Designing a minibinder for a Bordetella DUF2513 protein

A lone arginine stands among the acidic side chains of this site on the target, a DUF2513 domain-containing protein from Bordetella. The binder is a helical protein of 87 residues.

Target sequence: MQRDFDLVVAILRTIADADLPALAIDQIETAVVDENGNGVAVEWVAHHLDIMADAGLVKAVDGGAWRLTWQGYDALEQDDEDEDDDALPM

Starting binder: NKLKGVSLRKARRILQLLMQRARMKNAGRLSPYAKRQLRKARRIFKDSPEIVRRIDAVLALSESHSPATRLETLNRLIRLIRAYLSQ

A model of the two together, with the target as the first chain:
């Protein structure tokens, strides 16, 4: 099953934009959209949360909620910075 | 629209952020993260004064505005960016 990197970024941004340190999966599913602005199937979001946890980007916490790890914040910040510096010098 | 490559990807990421914000509780209440992204968006959409003005309208929202007004202001920006990117 393929990974959707745009969905990974969308999930990271949703959690980072939250008023709470962690979001329950239903809050994430309600907010997350694909590139066309359509909602994403709950099973697909859950699949990506599991893969992201395996990669160390998020961590499941009590109450069926998810928070970003340090690596999750770094990945989001790097994605933001790469888009600001199109031609990064070495 | 005249956006290409990385600038187009940045613009689509801004649109996605706003659409997701509109689906969350307190949609018109921007997090510090969202405010930073919108300030960056002014540069991305610099060639559309209407979009820049609408970005500034969203950034100017406060608790003195009703929740409905805040959401509608956000939705107007979303519609403008969608239209811009679909050209």

All structures and binding changes here come from a computer model rather than from measurement. Each mutant is made from, and compared with, the best design so far. Residues belong to the binder unless marked as the target's.

Does changing Arg12 to Val, Ile14 to Arg and Tyr33 to Glu raise, lower or preserve binding? Prediction: Lowers it greatly. Arg12 and Ile14 only graze the target, but Tyr33, in helix 2, hydrogen-bonds to target Arg13 and Asp80 and rests against target Leu76. Glutamate may be repelled there, though the mutant has no reliable placement to inspect.

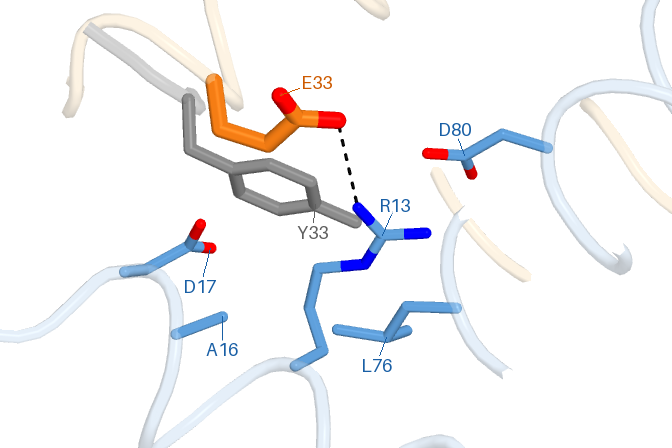
Tyr33 to Glu near target Arg13, Leu76 and Asp80, with the old side chain gray, the new one orange and target residues blue. Dashes in these pictures mark polar contacts in a single prediction; only those that persist from model to model count as bonds in the text.

Does the mutant with Arg9 to Leu, Lys10 to Gln and Gln20 to His outperform the starting design? Prediction: No, it falls far short. In helix 1, Arg9 and Lys10 form salt bridges with target Glu83 and Asp84 respectively, while Gln20 hydrogen-bonds to target Thr14 and nearby backbone. Losing these charges and this amide may explain why no convincing complex forms.

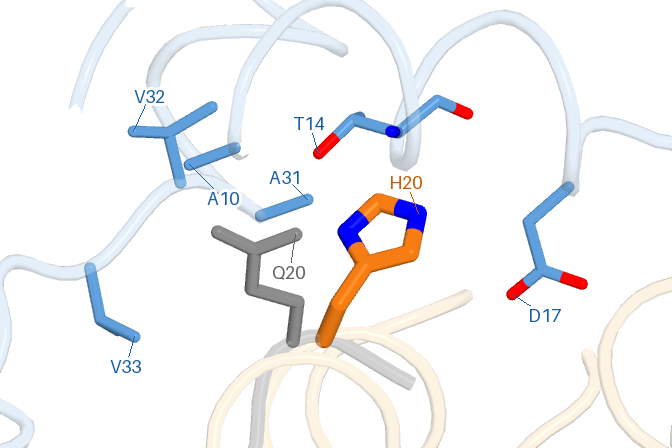
Gln20 to His, overlaid on the earlier pose, near target Ala10, Thr14 and Val33.

In which direction do Gln16 to Tyr, Asn26 to Arg and Ala34 to Ile push binding? Prediction: Sharply downward. Gln16 hydrogen-bonds to the backbone of target Val33, and the others make only glancing contact. Every replacement is larger, so crowding is plausible, but the new arrangement is uncertain.

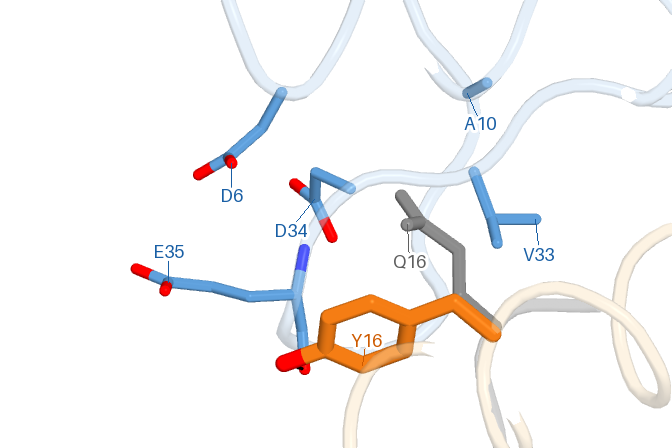
Gln16 to Tyr near target Val33 and Asp34.

Is binding raised, lowered or preserved by Arg23 to Thr, Ser31 to Trp and Lys40 to Asn? Prediction: Greatly lowered. Arg23 hydrogen-bonds to the backbone of target Thr30 and Ala31, Ser31 hydrogen-bonds to target Asp17, and Lys40 pairs with target Asp84. The replacements probably cannot keep these polar links, and no clear docking emerges.

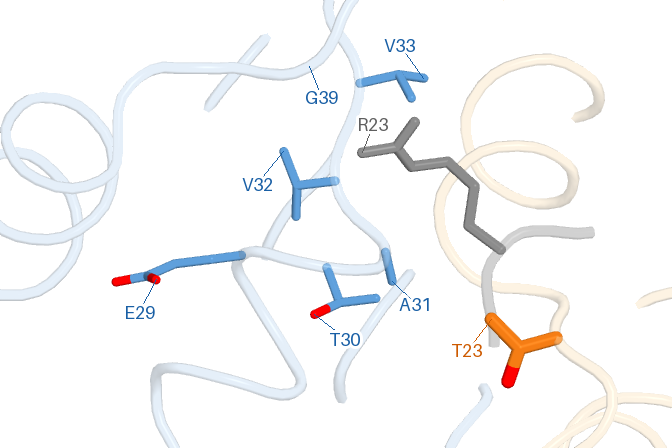
Arg23 to Thr, overlaid on the earlier pose, near target Thr30 and Ala31.

Do Leu17 to Ile and Tyr33 to Glu improve on the starting design? Prediction: No, the mutant underperforms. Its placement is uncertain. Leu17 only brushes the target, so exchanging the Tyr33 ring for a negative charge beside target Asp80 is the likelier cause.

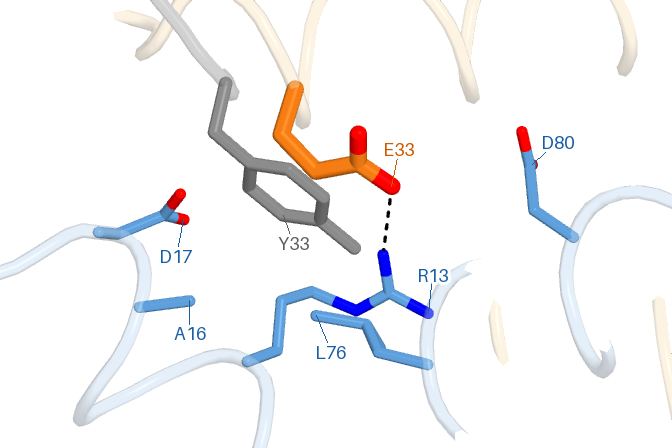
Tyr33 to Glu near target Arg13, Asp17 and Asp80.

Which way do Arg13 to Asn, Arg23 to Lys and Tyr33 to Gln move binding? Prediction: Far downward. Binder Arg13 forms salt bridges with target Asp6, Asp79 and Glu83, which neutral asparagine cannot do. With Arg23 and Tyr33 also replaced and no dependable complex, the blame cannot be divided.

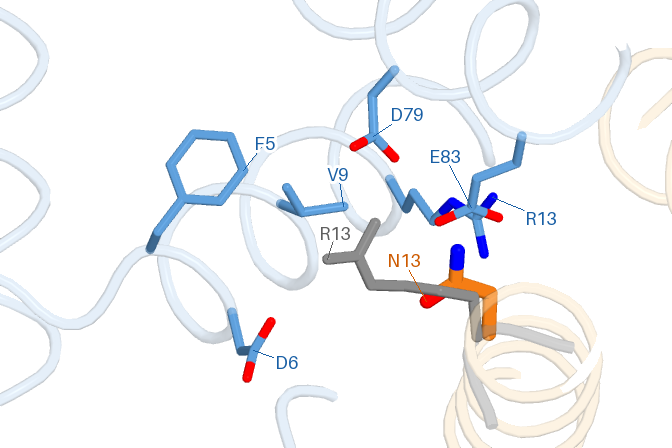
Binder Arg13 to Asn, overlaid on the earlier pose, near target Asp6, Asp79 and Glu83.

Do Arg9 to Asn, Tyr33 to Gln and Lys40 to Tyr raise, lower or preserve binding? Prediction: They lower it greatly. The mutant gives up the Tyr33 ring and the charges facing target Glu83 and Asp84. Either loss could contribute to its failure to dock clearly.

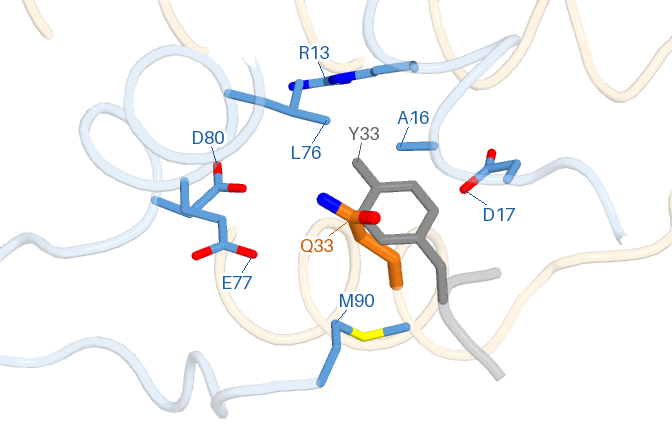
Tyr33 to Gln near target Arg13, Leu76 and Asp80.

Does Gln20 to Arg with Tyr33 to Asn outperform the starting design? Prediction: No, it does far worse. Gln20 nestles against target Ala10, Ala31, Val32 and Val33, where arginine may be too long. Asparagine may be too short to replace Tyr33. No trustworthy complex is available to check either idea.

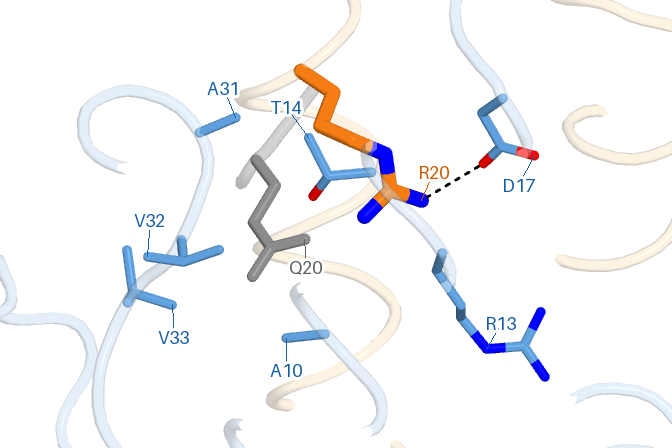
Gln20 to Arg near target Ala10, Thr14 and Val32.

In which direction do Val6 to Ala, Ala34 to Ser and Asn75 to Lys push binding? Prediction: Nowhere; it stays about level. Ser34 gains a hydrogen bond to target Asp17, while position 6 loses its packing against target Glu83 and Asp86, and Gln20 lets go of target Val33. Position 75 stays off the interface. Gains and losses may cancel, and the changes are not kept.

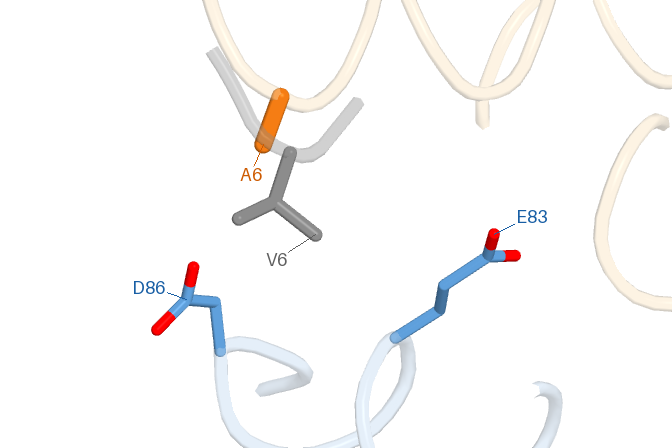
Val6 to Ala near target Glu83 and Asp86.

Does changing Lys4 to Arg and Val6 to Ala raise, lower or preserve binding? Prediction: Roughly preserves it. Loop position 4 makes no lasting contact either way, and Ala6 still reaches target Glu83, suggesting that valine's bulk is dispensable. The starting design stays.

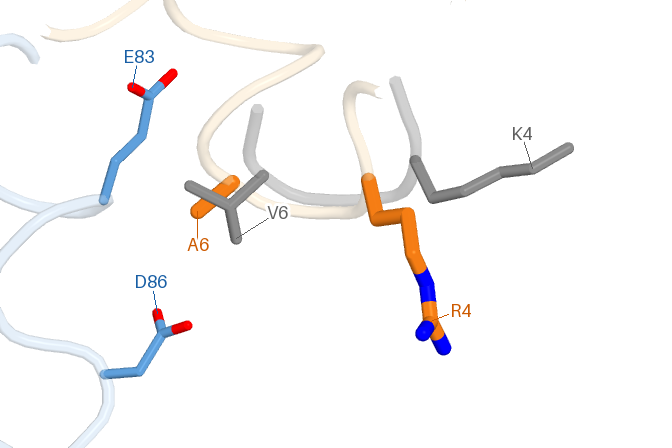
Val6 to Ala and Lys4 to Arg, with target Glu83 and Asp86.

Does the mutant with Ile14 to Gln, Gln20 to Met and Met24 to Phe outperform the best design so far? Prediction: No, it underperforms badly. Methionine cannot reproduce the hydrogen bonds of Gln20, and rigid phenylalanine may fit poorly where Met24 meets target Ala18 and Ala31. The new contacts are unresolved.

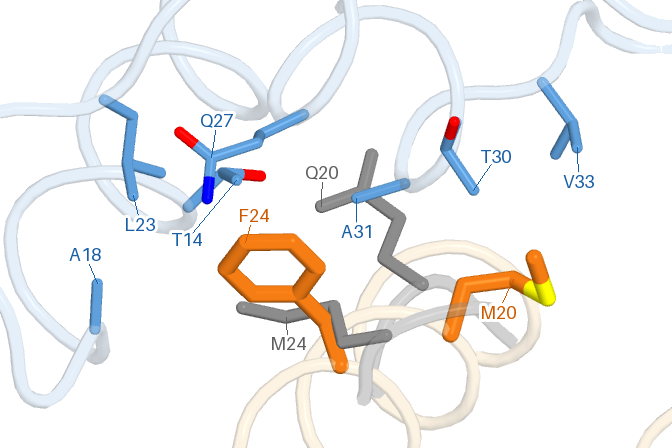
Gln20 to Met and Met24 to Phe near target Thr14, Ala18 and Ala31.

Which way do Leu17 to Met and Asp47 to Gly push binding? Prediction: Upward. Met17, like leucine, only skims target Arg13, and loop position 47 has no steady partner. The contacts do not explain the gain, though removing a negative charge could suit this acidic target. Both changes are carried forward.

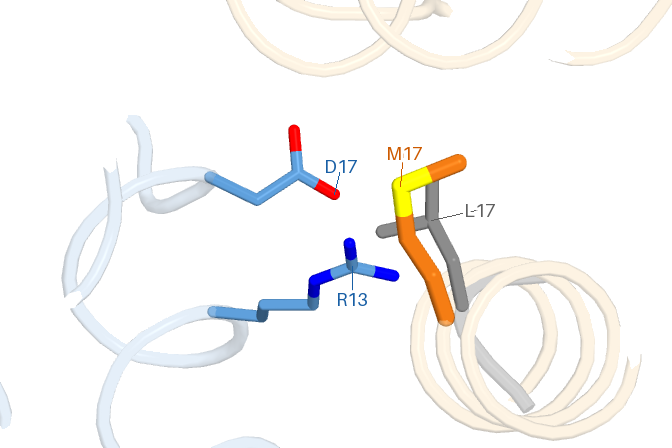
Leu17 to Met near target Arg13 and Asp17.

Is binding raised, lowered or preserved by Lys2 to Pro, Ala34 to Ser and Arg36 to Lys? Prediction: Greatly raised. The Ser34 hydroxyl hydrogen-bonds to target Asp17, which alanine hardly reaches, and Met17 and Met24 settle against target Arg13 and Asp17 respectively. Arg21 loses its salt bridge, and positions 2 and 36 make no lasting contact. Ser34 also appears in an earlier mutant that gains nothing, so it cannot take sole credit. All three changes are kept.

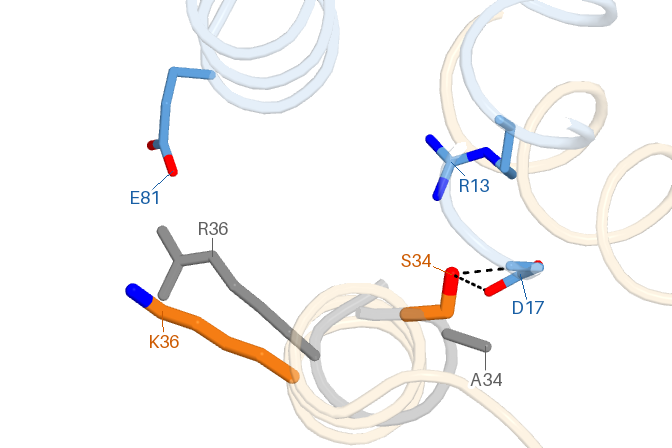
Ala34 to Ser and Arg36 to Lys, with target Arg13, Asp17 and Glu81.

Do Asn26 to Tyr and Ser31 to Trp improve on the best design so far? Prediction: No, the mutant underperforms. Tyr26 trades a hydrogen bond to target Asp19 for packing, and Trp31 loses serine's hold on target Asp17. Tyr33 also parts from target Leu76 and Asp80, suggesting that bulk in this loop disturbs its neighbors.

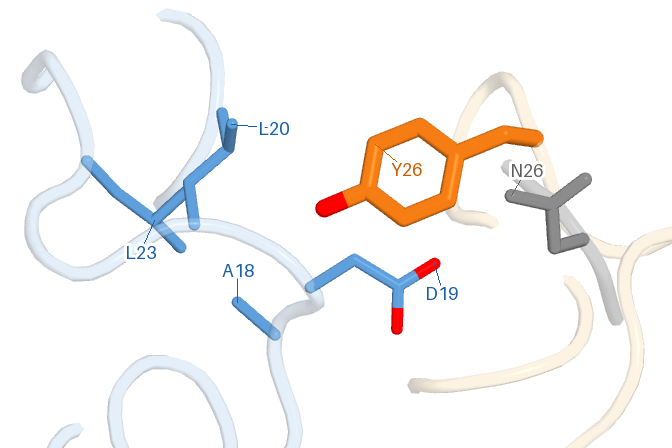
Asn26 to Tyr near target Asp19 and Leu23.

In which direction do Arg12 to Pro, Arg29 to Gln and Arg82 to Tyr push binding? Prediction: Steeply downward. Arg82, in helix 4, hydrogen-bonds to the backbone of target Asn36, while the other arginines are peripheral. Proline may distort helix 1, and the lost positive charge may also matter. No clear complex results.

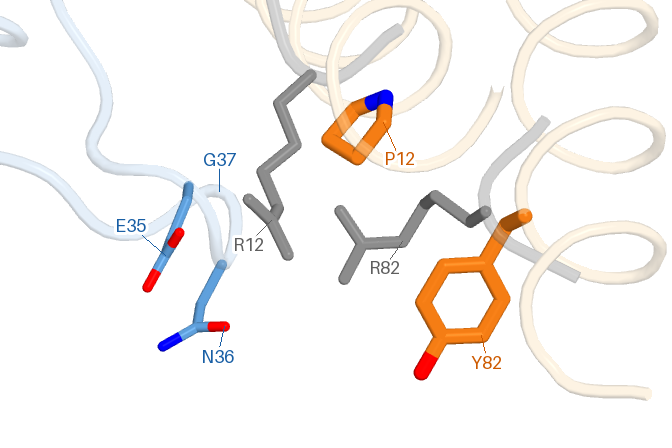
Arg82 to Tyr and Arg12 to Pro near target Glu35, Asn36 and Gly37.

Do Lys10 to Tyr, Gln20 to Ile and Arg23 to Tyr raise, lower or preserve binding? Prediction: They lower it greatly. Each original residue hydrogen-bonds to the target's backbone: Lys10 at target Asp82, Gln20 at target Ala10 and Val33, and Arg23 at target Thr30. Isoleucine has no polar group and the tyrosines may fit poorly, but the mutant cannot be placed reliably.

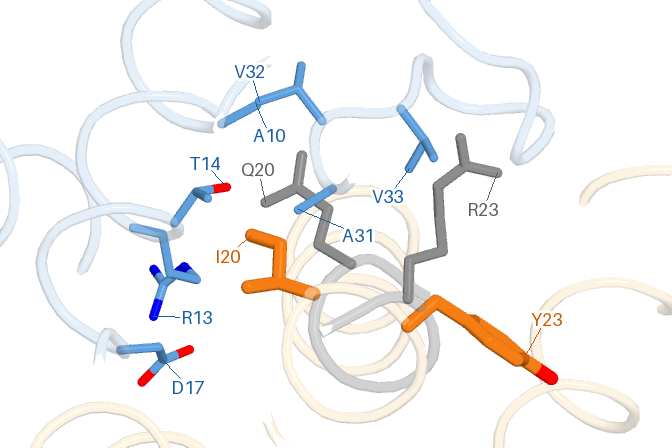
Gln20 to Ile and Arg23 to Tyr, overlaid on the earlier pose, near target Thr14, Ala31 and Val33.

Does the mutant with His65 to Gln, Thr69 to Glu and Ile81 to Met outperform the best design so far? Prediction: Yes, it outperforms. These positions, in helix 4 and the preceding loop, have no steady target contact before or after, so the effect is presumably indirect. Gln16, Lys25 and Tyr33 gain packing, while Met17 and Met19 lose some and Arg9 loses a salt bridge. All three changes are carried forward.

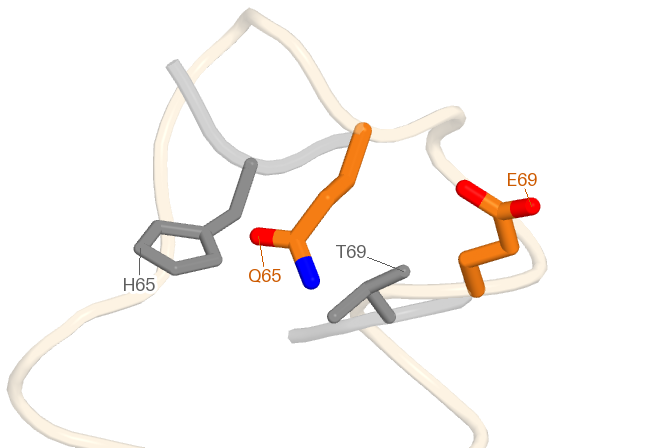
His65 to Gln and Thr69 to Glu, with no target residue near enough to draw.

Which way do Ser7 to Arg, Lys25 to Pro and Gln65 to His move binding? Prediction: Downward. Arg7 adds a salt bridge to target Asp86, and Pro25, like lysine, lies against target Gln27, so the contacts do not explain the drop. A stiffer loop or the return of His65 might contribute.

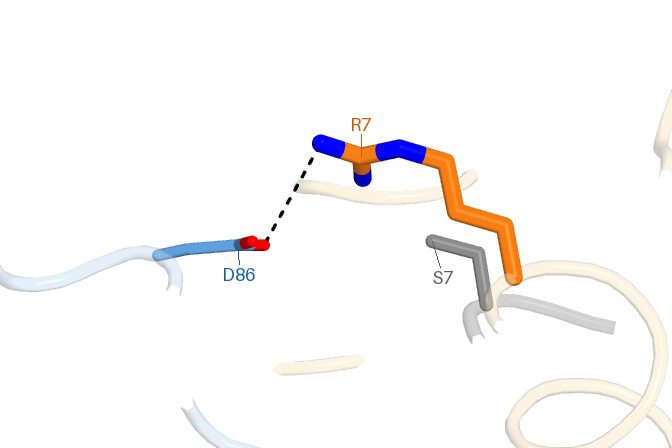
Ser7 to Arg near target Asp86.

Does changing Arg9 to Tyr, Met19 to Phe and Arg23 to Ala raise, lower or preserve binding? Prediction: Lowers it greatly. Arg9 now only grazes target Glu83, but Met19 rests against target Gly37, and Arg23 lies along target Ala31 and Val33. Alanine lacks that reach and arginine's hydrogen-bonding tip, which may help explain the uncertain docking.

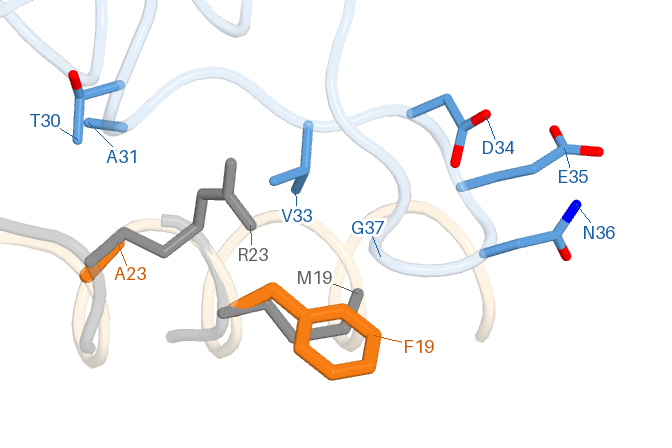
Met19 to Phe and Arg23 to Ala near target Thr30, Val33 and Gly37.

The best design overall carries Lys2 to Pro, Leu17 to Met, Ala34 to Ser, Arg36 to Lys, Asp47 to Gly, His65 to Gln, Thr69 to Glu and Ile81 to Met. It is predicted to bind far better than the start, with a confidently modelled interface.

Final binder: NPLKGVSLRKARRILQMLMQRARMKNAGRLSPYSKKQLRKARRIFKGSPEIVRRIDAVLALSESQSPAERLETLNRLIRLMRAYLSQ

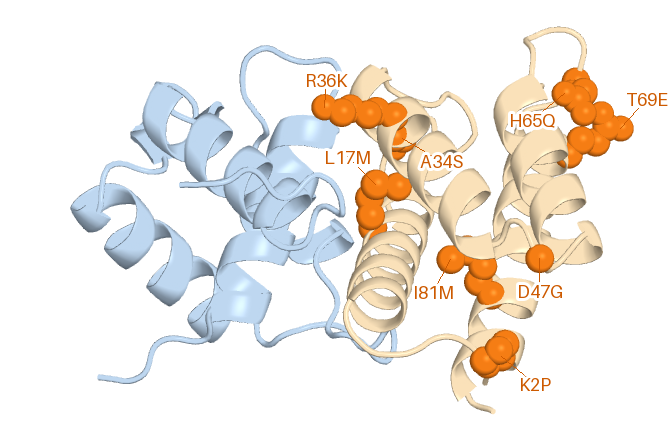
The final complex, with the target pale blue, the binder pale orange and side chains that differ from the start as orange spheres.

The predictions favor a binder that meets this acidic site with positive charge and well-placed hydrogen bonds. On helix 1, that means Arg13 facing target Asp6 and Asp79, and Gln16, Gln20 and Arg23 bonding to exposed target backbone. Around target Asp17, they favor Arg21 and the small hydroxyl side chains of Ser31 and Ser34. Tyr33 supplies a ring against target Arg13 and Leu76 and a hydroxyl for target Asp80. Position 6 tolerates a smaller side chain, and changes away from the interface can help.

The predictions disfavor mutants that replace Gln20, Arg23 or Tyr33, put tryptophan at position 31, or strip several positive charges from the binding face. Because every mutant combines changes, these preferences are inferences about individual positions.